Scientist: A methionine on a loop of the target, an ABM domain-containing protein, meets several side chains of this minibinder at once.

The target sequence is: MYKIRRVYRSKAGEAANLARLVYEQAKIYRDSGHRGEFTVSYNGYTLPGEQNMVILEWQDDKIMSPMRTGNNRPFEGIEAGLKFRPLIESQHIEFFEMIDPATMGDSCFI

The starting binder is: GSKRYNKKQLKRFLREFERHAKRLMKRLKKGELTRRMEMAFYARSWQLHTKILMALDKKVARRLMKKFRKVVRKVEKQMAKVKKARQ

Predicted structure:
């Protein structure tokens, strides 16, 4: 099981707006069956930590290329992405293997 | 500040991805393929995709996306051959 995290850094003051638009895009992909469940979180300037940040996360048993054969994303999701792209200062993506103690056995103890 | 990439930077990122893909293709042609190898390739394709989306010039982005897609499809075809040969 993998956890996939997209990190967006917004223009100043735009984190909440960007988070809403990122959520709308992710919902379109979930509702059309392209992705599973997801979360969207953000930090504007009211909490300690890095400001103007939006985090989209989902889990999957495999990582799939966005350029894969047959990746026919719904038009509404592509349009949603175009709407929020101007609000982004930078973005990157992170990948994590999830710990599953039930499948790791005793030899996986740290 | 805003982190956008010019043509030279994006071409460098694509060449780095192509070098990785070439090394992977050599192993695939020997019949070597693990889940870790496959997932790492797809993770790298995601990383390149997010960088091309941050291009300064949309025409450059479109051209590089076409080249990028061809590389991914070539690797996918070879992965499929390895999996089929294992049946």
């Amino acid at each position: 099981m993998y956890k996939i995290r997209r990190v967006y850094r917004s223009k100043a003051g735009e984190a909440a707006n960007l988070a809403r638009l990122v959520y709308e895009q992710a919902k379109i992909y979930r509702d059309s069956g392209h992705r599973g469940e997801f979360t969207v979180s953000y930090n504007g300037y009211t909490l300690p930590g890095e400001q103007n940040m939006v985090i989209l996360e989902w889990q999957d048993d495999k990582i799939m290329s966005p350029m894969r054969t047959g990746n026919n994303r719904p038009f509404e999701g592509i349009e949603a992405g175009l709407k929020f792209r101007p609000l982004i200062e930078s973005q990157h993506i992170e990948f994590f293997e999830m710990i599953d103690p039930a499948t790791m056995g005793d030899s996986c103890f740290i | 500040g805003s982190k956008r990439y010019n043509k030279k930077q994006l071409k460098r990122f694509l060449r780095e991805f192509e070098r990785h893909a070439k090394r992977l293709m050599k192993r695939l042609k020997k019949g070597e393929l693990t889940r870790r190898m496959e997932m790492a390739f797809y993770a790298r394709s995601w990383q390149l995709h997010t960088k091309i989306l941050m291009a300064l010039d949309k025409k450059v982005a479109r051209r590089l996306m076409k080249k990028f897609r061809k590389v991914v499809r070539k690797v996918e075809k070879q992965m499929a051959k390895v999996k089929k040969a294992r049946q």

How do they fit together?

Colleague: That methionine is Met67, and binder helix 3 lies against it. Helix 2 runs across the same loop and the target's strands, while the binder's N-terminal loop hydrogen-bonds around the target's Glu89. The structures and outcomes here are all predictions, with no measured affinities behind them.

Scientist: What does S45R do, in helix 2?

Colleague: Predicted binding is far weaker. The binder's Ser45 hydrogen-bonds to the target's Ser65, whereas the arginine mutant has no reliable placement on the target. A long, charged side chain probably cannot fit so close to the loop. The starting design remains the current lead.

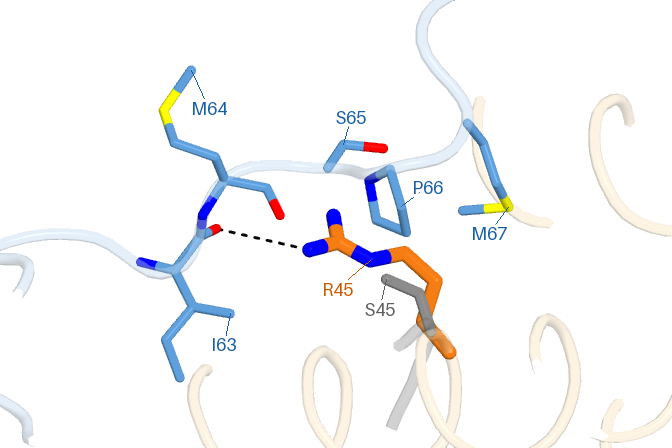
S45R beside the target's Ser65, Pro66 and Met67, with the old side chain gray, the new one orange and target residues blue. Dashes in these pictures mark polar contacts in a single prediction; only those that persist from model to model count as bonds in the text.

Scientist: And R69K, in helix 3?

Colleague: Predicted affinity is essentially unchanged, so the mutation is not kept. Both side chains rest against the target's Met67, a contact that the hydrocarbon stem of either can presumably supply.

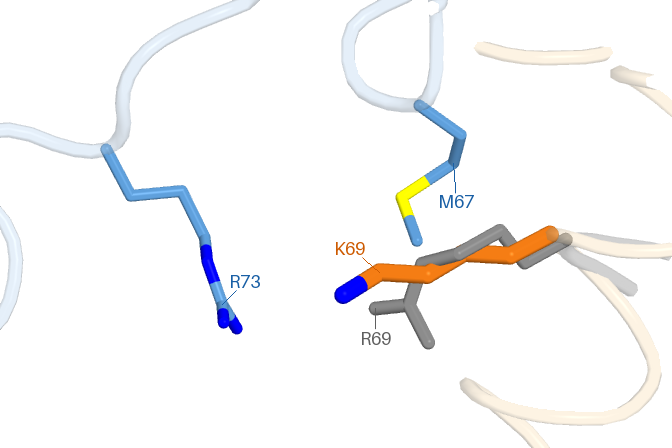
R69K with the target's Met67 and Arg73.

Scientist: What about M39Q with A43E, both in helix 2?

Colleague: The pair is disfavored by the calculation. The binder's Met39 lies against the target's Tyr2, Lys62 and Ile63; glutamine keeps only Tyr2, adding a hydrogen bond to it. Glutamate, like the alanine before it, touches the target's Phe95, and the binder's Arg35 loses its hydrogen bond to the target's Asp61 backbone. Polar groups likely suit this greasy patch poorly, though neither mutation can be blamed alone.

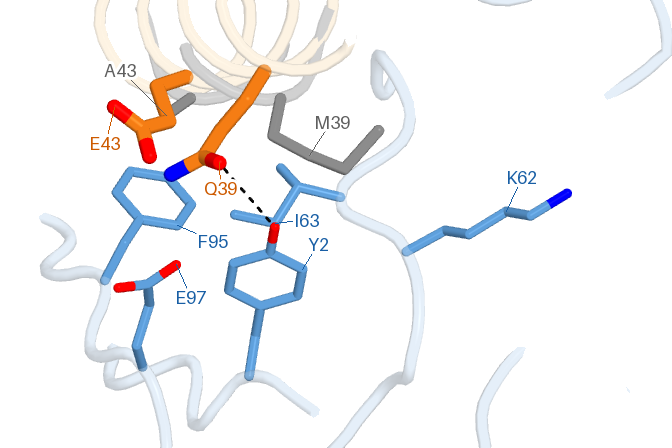
M39Q and A43E near the target's Tyr2, Lys62, Ile63 and Phe95.

Scientist: How does W46Y with H49D fare, further along that helix?

Colleague: Predicted affinity is much higher, and this mutant becomes the current lead. Tyrosine keeps tryptophan's contacts with the target's Trp58, Pro66, Ile93 and Phe95. It gives up the target's Arg6 and a hydrogen bond to the Met64 backbone, but settles against Met64 and Ser65. Aspartate touches the target's Pro66, as histidine did. The smaller ring may fit this hydrophobic pocket more comfortably, and an acid may suit the arginines nearby, but the credit belongs to the pair.

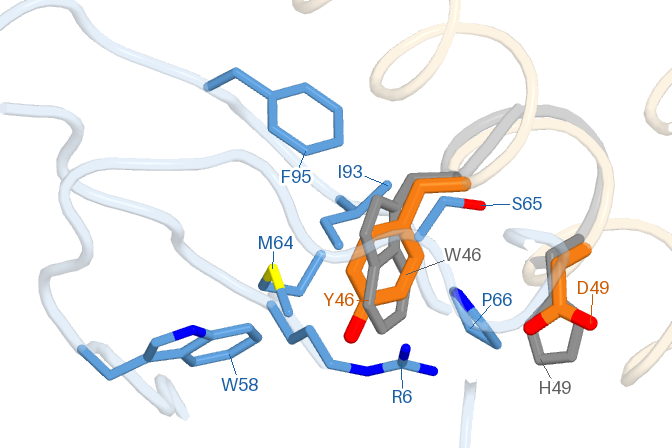
W46Y and H49D among the target's Arg6, Trp58, Met64, Pro66, Ile93 and Phe95.

Scientist: Suppose Y46F and T50L are added, both in helix 2.

Colleague: The calculation is about indifferent, and the current lead stays. Phenylalanine touches the same target residues as tyrosine, suggesting that the ring matters more than the hydroxyl. Threonine meets the target's Gln91 and His92, while leucine meets Arg6, Gln91 and Ile93. Elsewhere, the binder's Glu38 gains a salt bridge to the target's Arg68 and its Ser45 loses the hydrogen bond, so gains and losses may cancel.

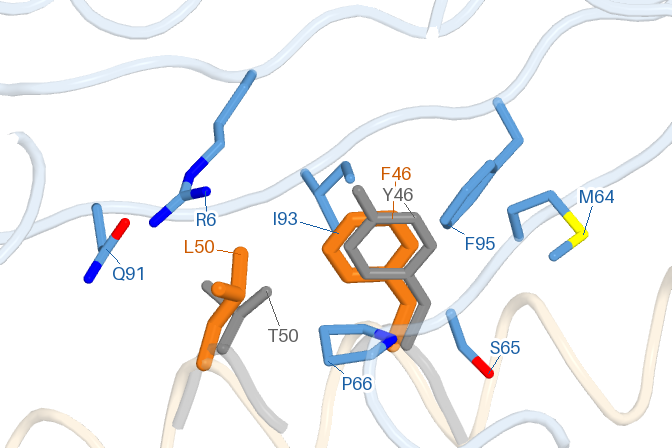
Y46F and T50L with the target's Arg6, Pro66, Gln91, Ile93 and Phe95.

Scientist: And T50N alone?

Colleague: Predicted binding holds about level, and threonine is retained. Asparagine only grazes the target's Arg6, Gln91 and Ile93, so threonine's closer contact with the strand seems dispensable when another small, neutral residue replaces it.

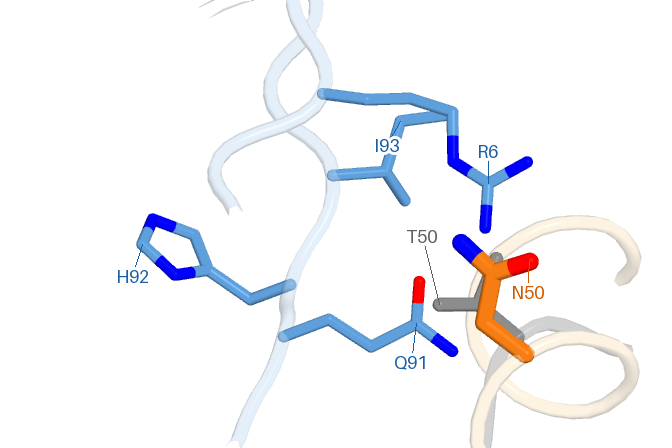
T50N near the target's Arg6, Gln91, His92 and Ile93.

Scientist: What happens with D49K?

Colleague: The modelled interface deteriorates sharply. The binder's Asp49 sits against the target's Pro66, but with lysine no dependable complex emerges to inspect. Reversing the charge near the target's Arg73 plausibly causes repulsion.

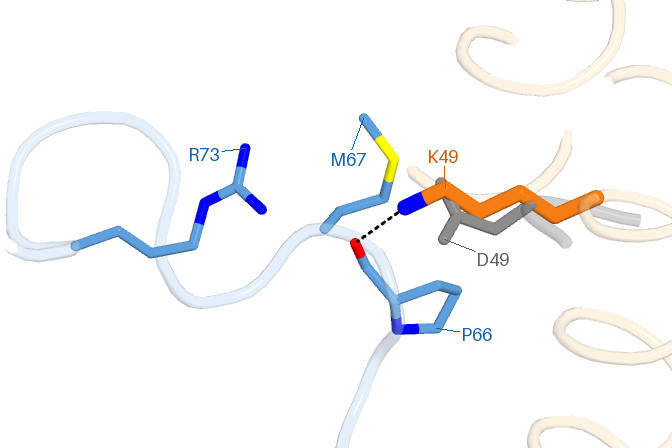
D49K beside the target's Pro66, Met67 and Arg73.

Scientist: What about D49L together with R73L, in binder helix 3?

Colleague: Predicted affinity is far lower. Leucine at 49 merely brushes the target's Pro66 and Ile78. The binder's Arg73 hydrogen-bonds to the target's Thr69 and the Met67 backbone; leucine can do neither and simply leans on Met67. The binder's Ser45 also loses its hydrogen bond. Removing the acid, the hydrogen bonds or both could be responsible.

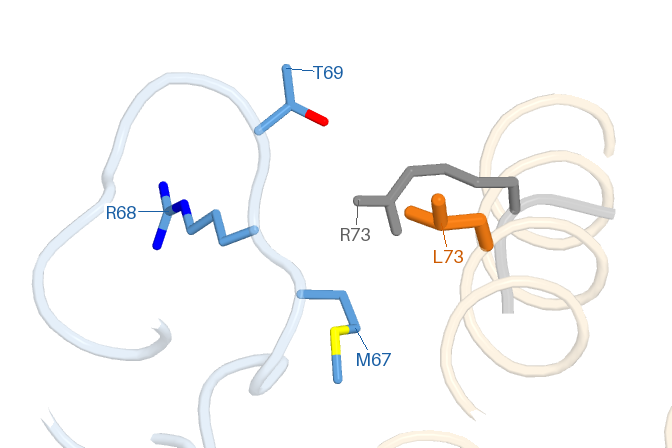
R73L with the target's Met67, Arg68 and Thr69.

Scientist: And T50K with E76D, the latter in helix 3?

Colleague: This mutant has weaker predicted binding. Lysine leaves threonine's partners, the target's Gln91 and His92, and puts its positive charge near the target's Arg6 and Arg73. The shorter aspartate preserves glutamate's hydrogen bonds to the target's Thr69 but loses contact with Arg68. Repulsion is a reasonable suspect, although the mutations are not separated.

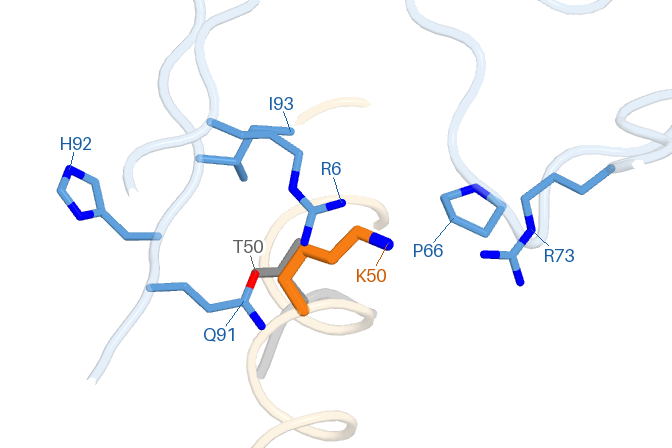
T50K near the target's Arg6, Arg73, Gln91 and His92.

Scientist: How does A43Y come out?

Colleague: It is strongly disfavored by the calculation. In the current lead, the binder's Ala43 tucks against the target's Ile63 and Phe95; tyrosine retains only Phe95. The binder's Arg36 loses its salt bridge to the target's Glu97, and its Arg35 switches from the target's Asp61 to Tyr2. The ring probably wedges this end of helix 2 out of position.

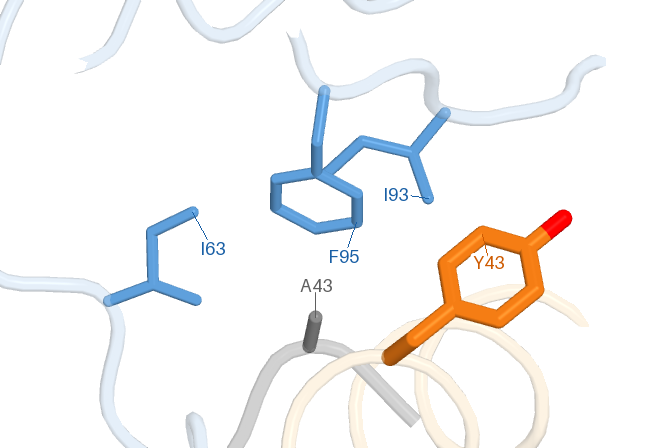
A43Y against the target's Ile63, Ile93 and Phe95.

Scientist: What of L53F in helix 2, combined with E76P?

Colleague: Predicted affinity is lower. Leucine only skims the target's Arg6, Arg85 and Gln91, while phenylalanine settles against Gly81 and Arg85, with a backbone hydrogen bond to the latter. Proline, however, has no lasting target contact, forfeiting glutamate's hydrogen bonds to Thr69. It also tends to disrupt helices, so it could be masking any benefit from the ring.

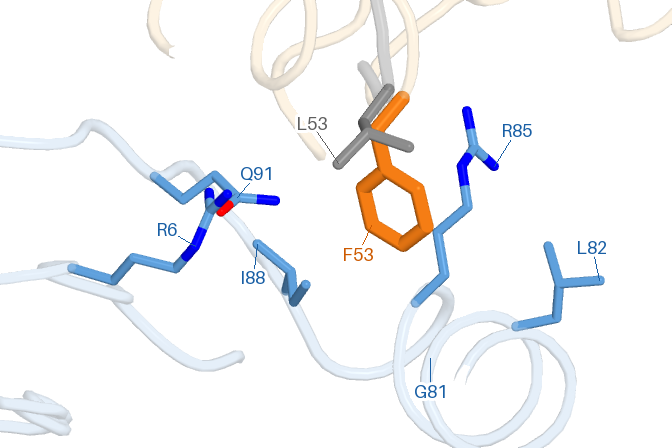
L53F with the target's Gly81, Arg85, Ile88 and Gln91.

Scientist: And F68I, in helix 3?

Colleague: The modelled interface improves, and this mutant takes over as the current lead, keeping W46Y and H49D. Isoleucine touches the target's Met67, as phenylalanine did, and now the binder's Ser45 and Asp49 reach Met67 too, although its Glu76 loses contact with the target's Arg68. A smaller hydrophobic side chain may let the methionine nestle between the helices.

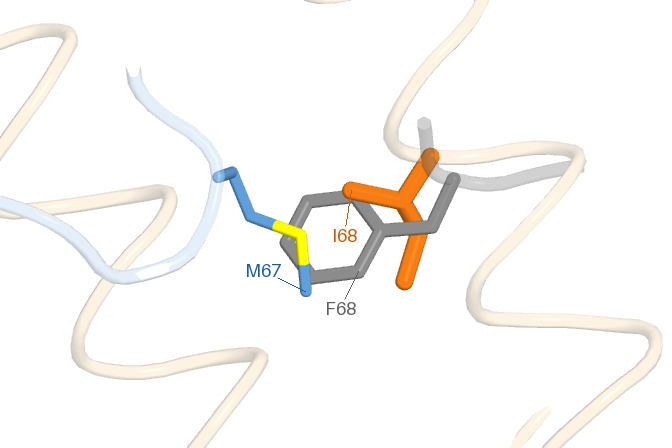
F68I beside the target's Met67.

Scientist: What does M54K do, in helix 2?

Colleague: Predicted binding becomes much weaker. Methionine lies against the target's Ile88 and Gln91, and lysine trades that for a hydrogen bond to the Glu89 backbone. The binder's Arg4 also loses its hydrogen bonds to the backbone of the target's Arg85 and Ile88. The nonpolar contact apparently helps seat the N-terminal loop as well.

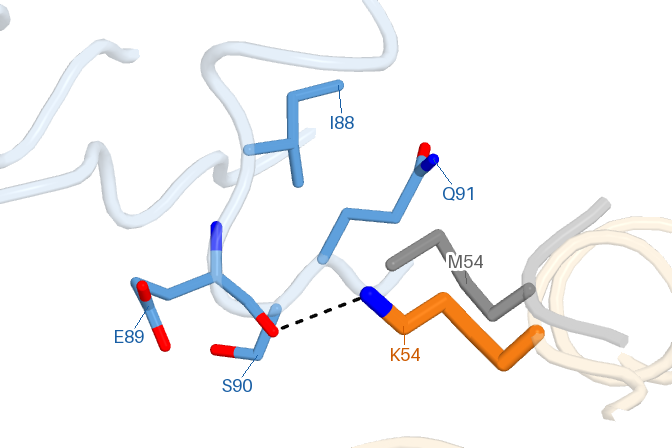
M54K near the target's Ile88, Glu89, Ser90 and Gln91.

Scientist: And D49K paired with R73L?

Colleague: The calculation disfavors them heavily. Aspartate touches the target's Pro66 and Met67, whereas lysine scarcely reaches Pro66. Leucine loses the arginine's hydrogen bonds and makes no persistent target contact. D49K alone was already very damaging in the previous lead, so it may account for much of this.

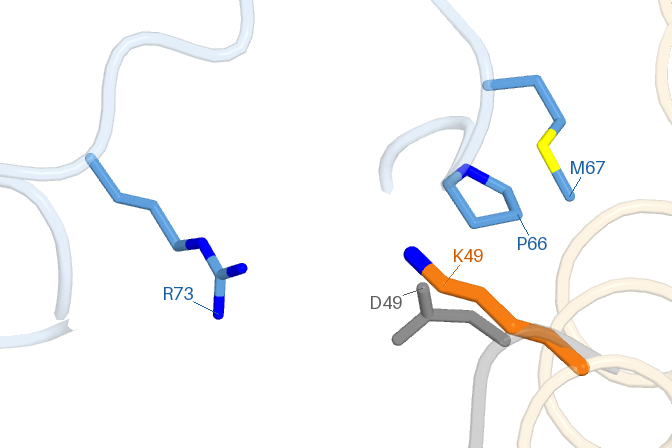
D49K in the double mutant, with the target's Pro66, Met67 and Arg73.

Scientist: What about D49E?

Colleague: Predicted affinity stays about where it is, so aspartate remains. Glutamate keeps the contacts with the target's Pro66 and Met67 and adds a salt bridge to the target's Arg73, while the binder's Thr50 gains a hydrogen bond to the target's Arg6. These bring no clear benefit, suggesting that the negative charge matters more than its reach.

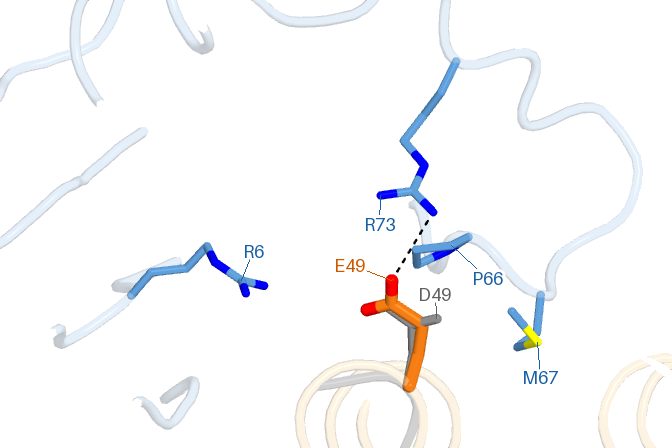
D49E with the target's Arg6, Pro66, Met67 and Arg73.

Scientist: How does T50Y compare?

Colleague: The modelled interface deteriorates. In place of threonine's fit against the target's Gln91 and His92, tyrosine lies on Arg6 and Ile93, hydrogen-bonding to Arg6 and, through the backbone, to Gln91. The binder's Arg4 loses its hydrogen bond to the target's Arg85. The contacts do not readily explain the decline, though the bulky ring may shift the binder.

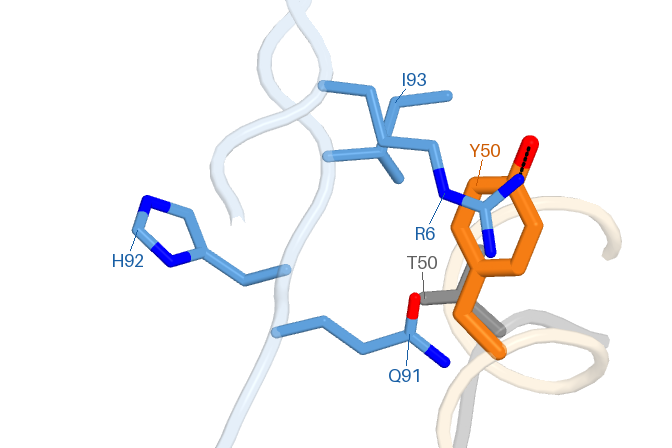
T50Y beside the target's Arg6, Gln91, His92 and Ile93.

Scientist: And R73F on the binder?

Colleague: Predicted binding is much the same, and arginine stays. Phenylalanine gives up the hydrogen bonds to the target's Met67 and Thr69 and only grazes Thr69. Those bonds therefore look dispensable, which points toward position 49 as the likelier problem in the R73L mutants, though leucine is never seen alone.

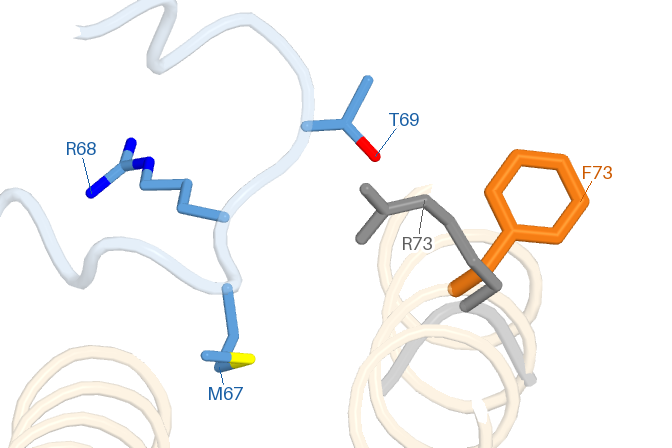
R73F near the target's Met67, Arg68 and Thr69.

Scientist: What about T50W with R73A?

Colleague: Predicted affinity falls below that of the current lead. Tryptophan keeps threonine's partners and spreads onto the target's Arg6, Tyr8 and Ile93, while alanine loses the arginine's hold on the target's loop. Given the T50Y and R73F outcomes, bulk at 50 is the likelier cause, but alanine may contribute.

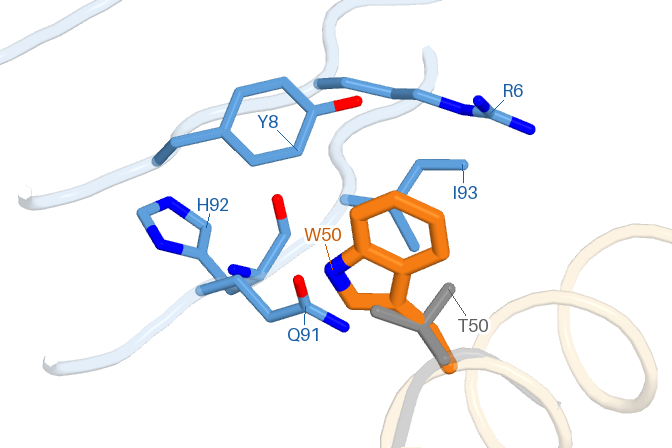
T50W among the target's Arg6, Tyr8, Gln91, His92 and Ile93.

Scientist: Which design comes out best overall?

Colleague: The one carrying W46Y, H49D and F68I. Its modelled interface is confident, and the calculation favors it greatly over the start.

Its sequence is: GSKRYNKKQLKRFLREFERHAKRLMKRLKKGELTRRMEMAFYARSYQLDTKILMALDKKVARRLMKKIRKVVRKVEKQMAKVKKARQ

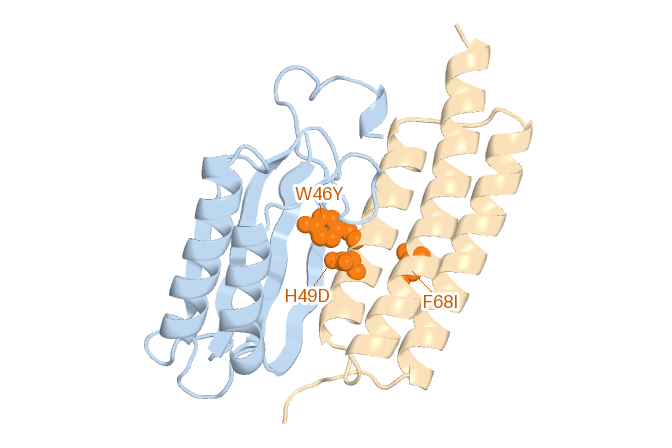
The final complex, with the target pale blue, the binder pale orange and the side chains that differ from the start as orange spheres.

Scientist: So what does this target want from a binder?

Colleague: The predictions favor a close-fitting helix 2. They suggest tyrosine, or probably phenylalanine, at binder position 46 for the pocket lined by the target's Trp58, Pro66, Ile93 and Phe95, and an acid at 49, near the target's Arg73. Small residues are favored at 43 and 45, and a modest, neutral one at 50. Methionine suits 54, against the target's Ile88, and probably 39, against Ile63.

In helix 3, isoleucine is favored over phenylalanine at 68, beside the target's Met67. Binder positions 69 and 73 tolerate some change, while Glu76 seems worth keeping for its hydrogen bonds to the target's Thr69, on the evidence of double mutants only.

The calculation argues against positive charge at 45, 49, 54 and probably 50, and against large rings at 43 and 50. Added contacts or hydrogen bonds do not by themselves raise predicted affinity here; a side chain's size and charge appear to count for more.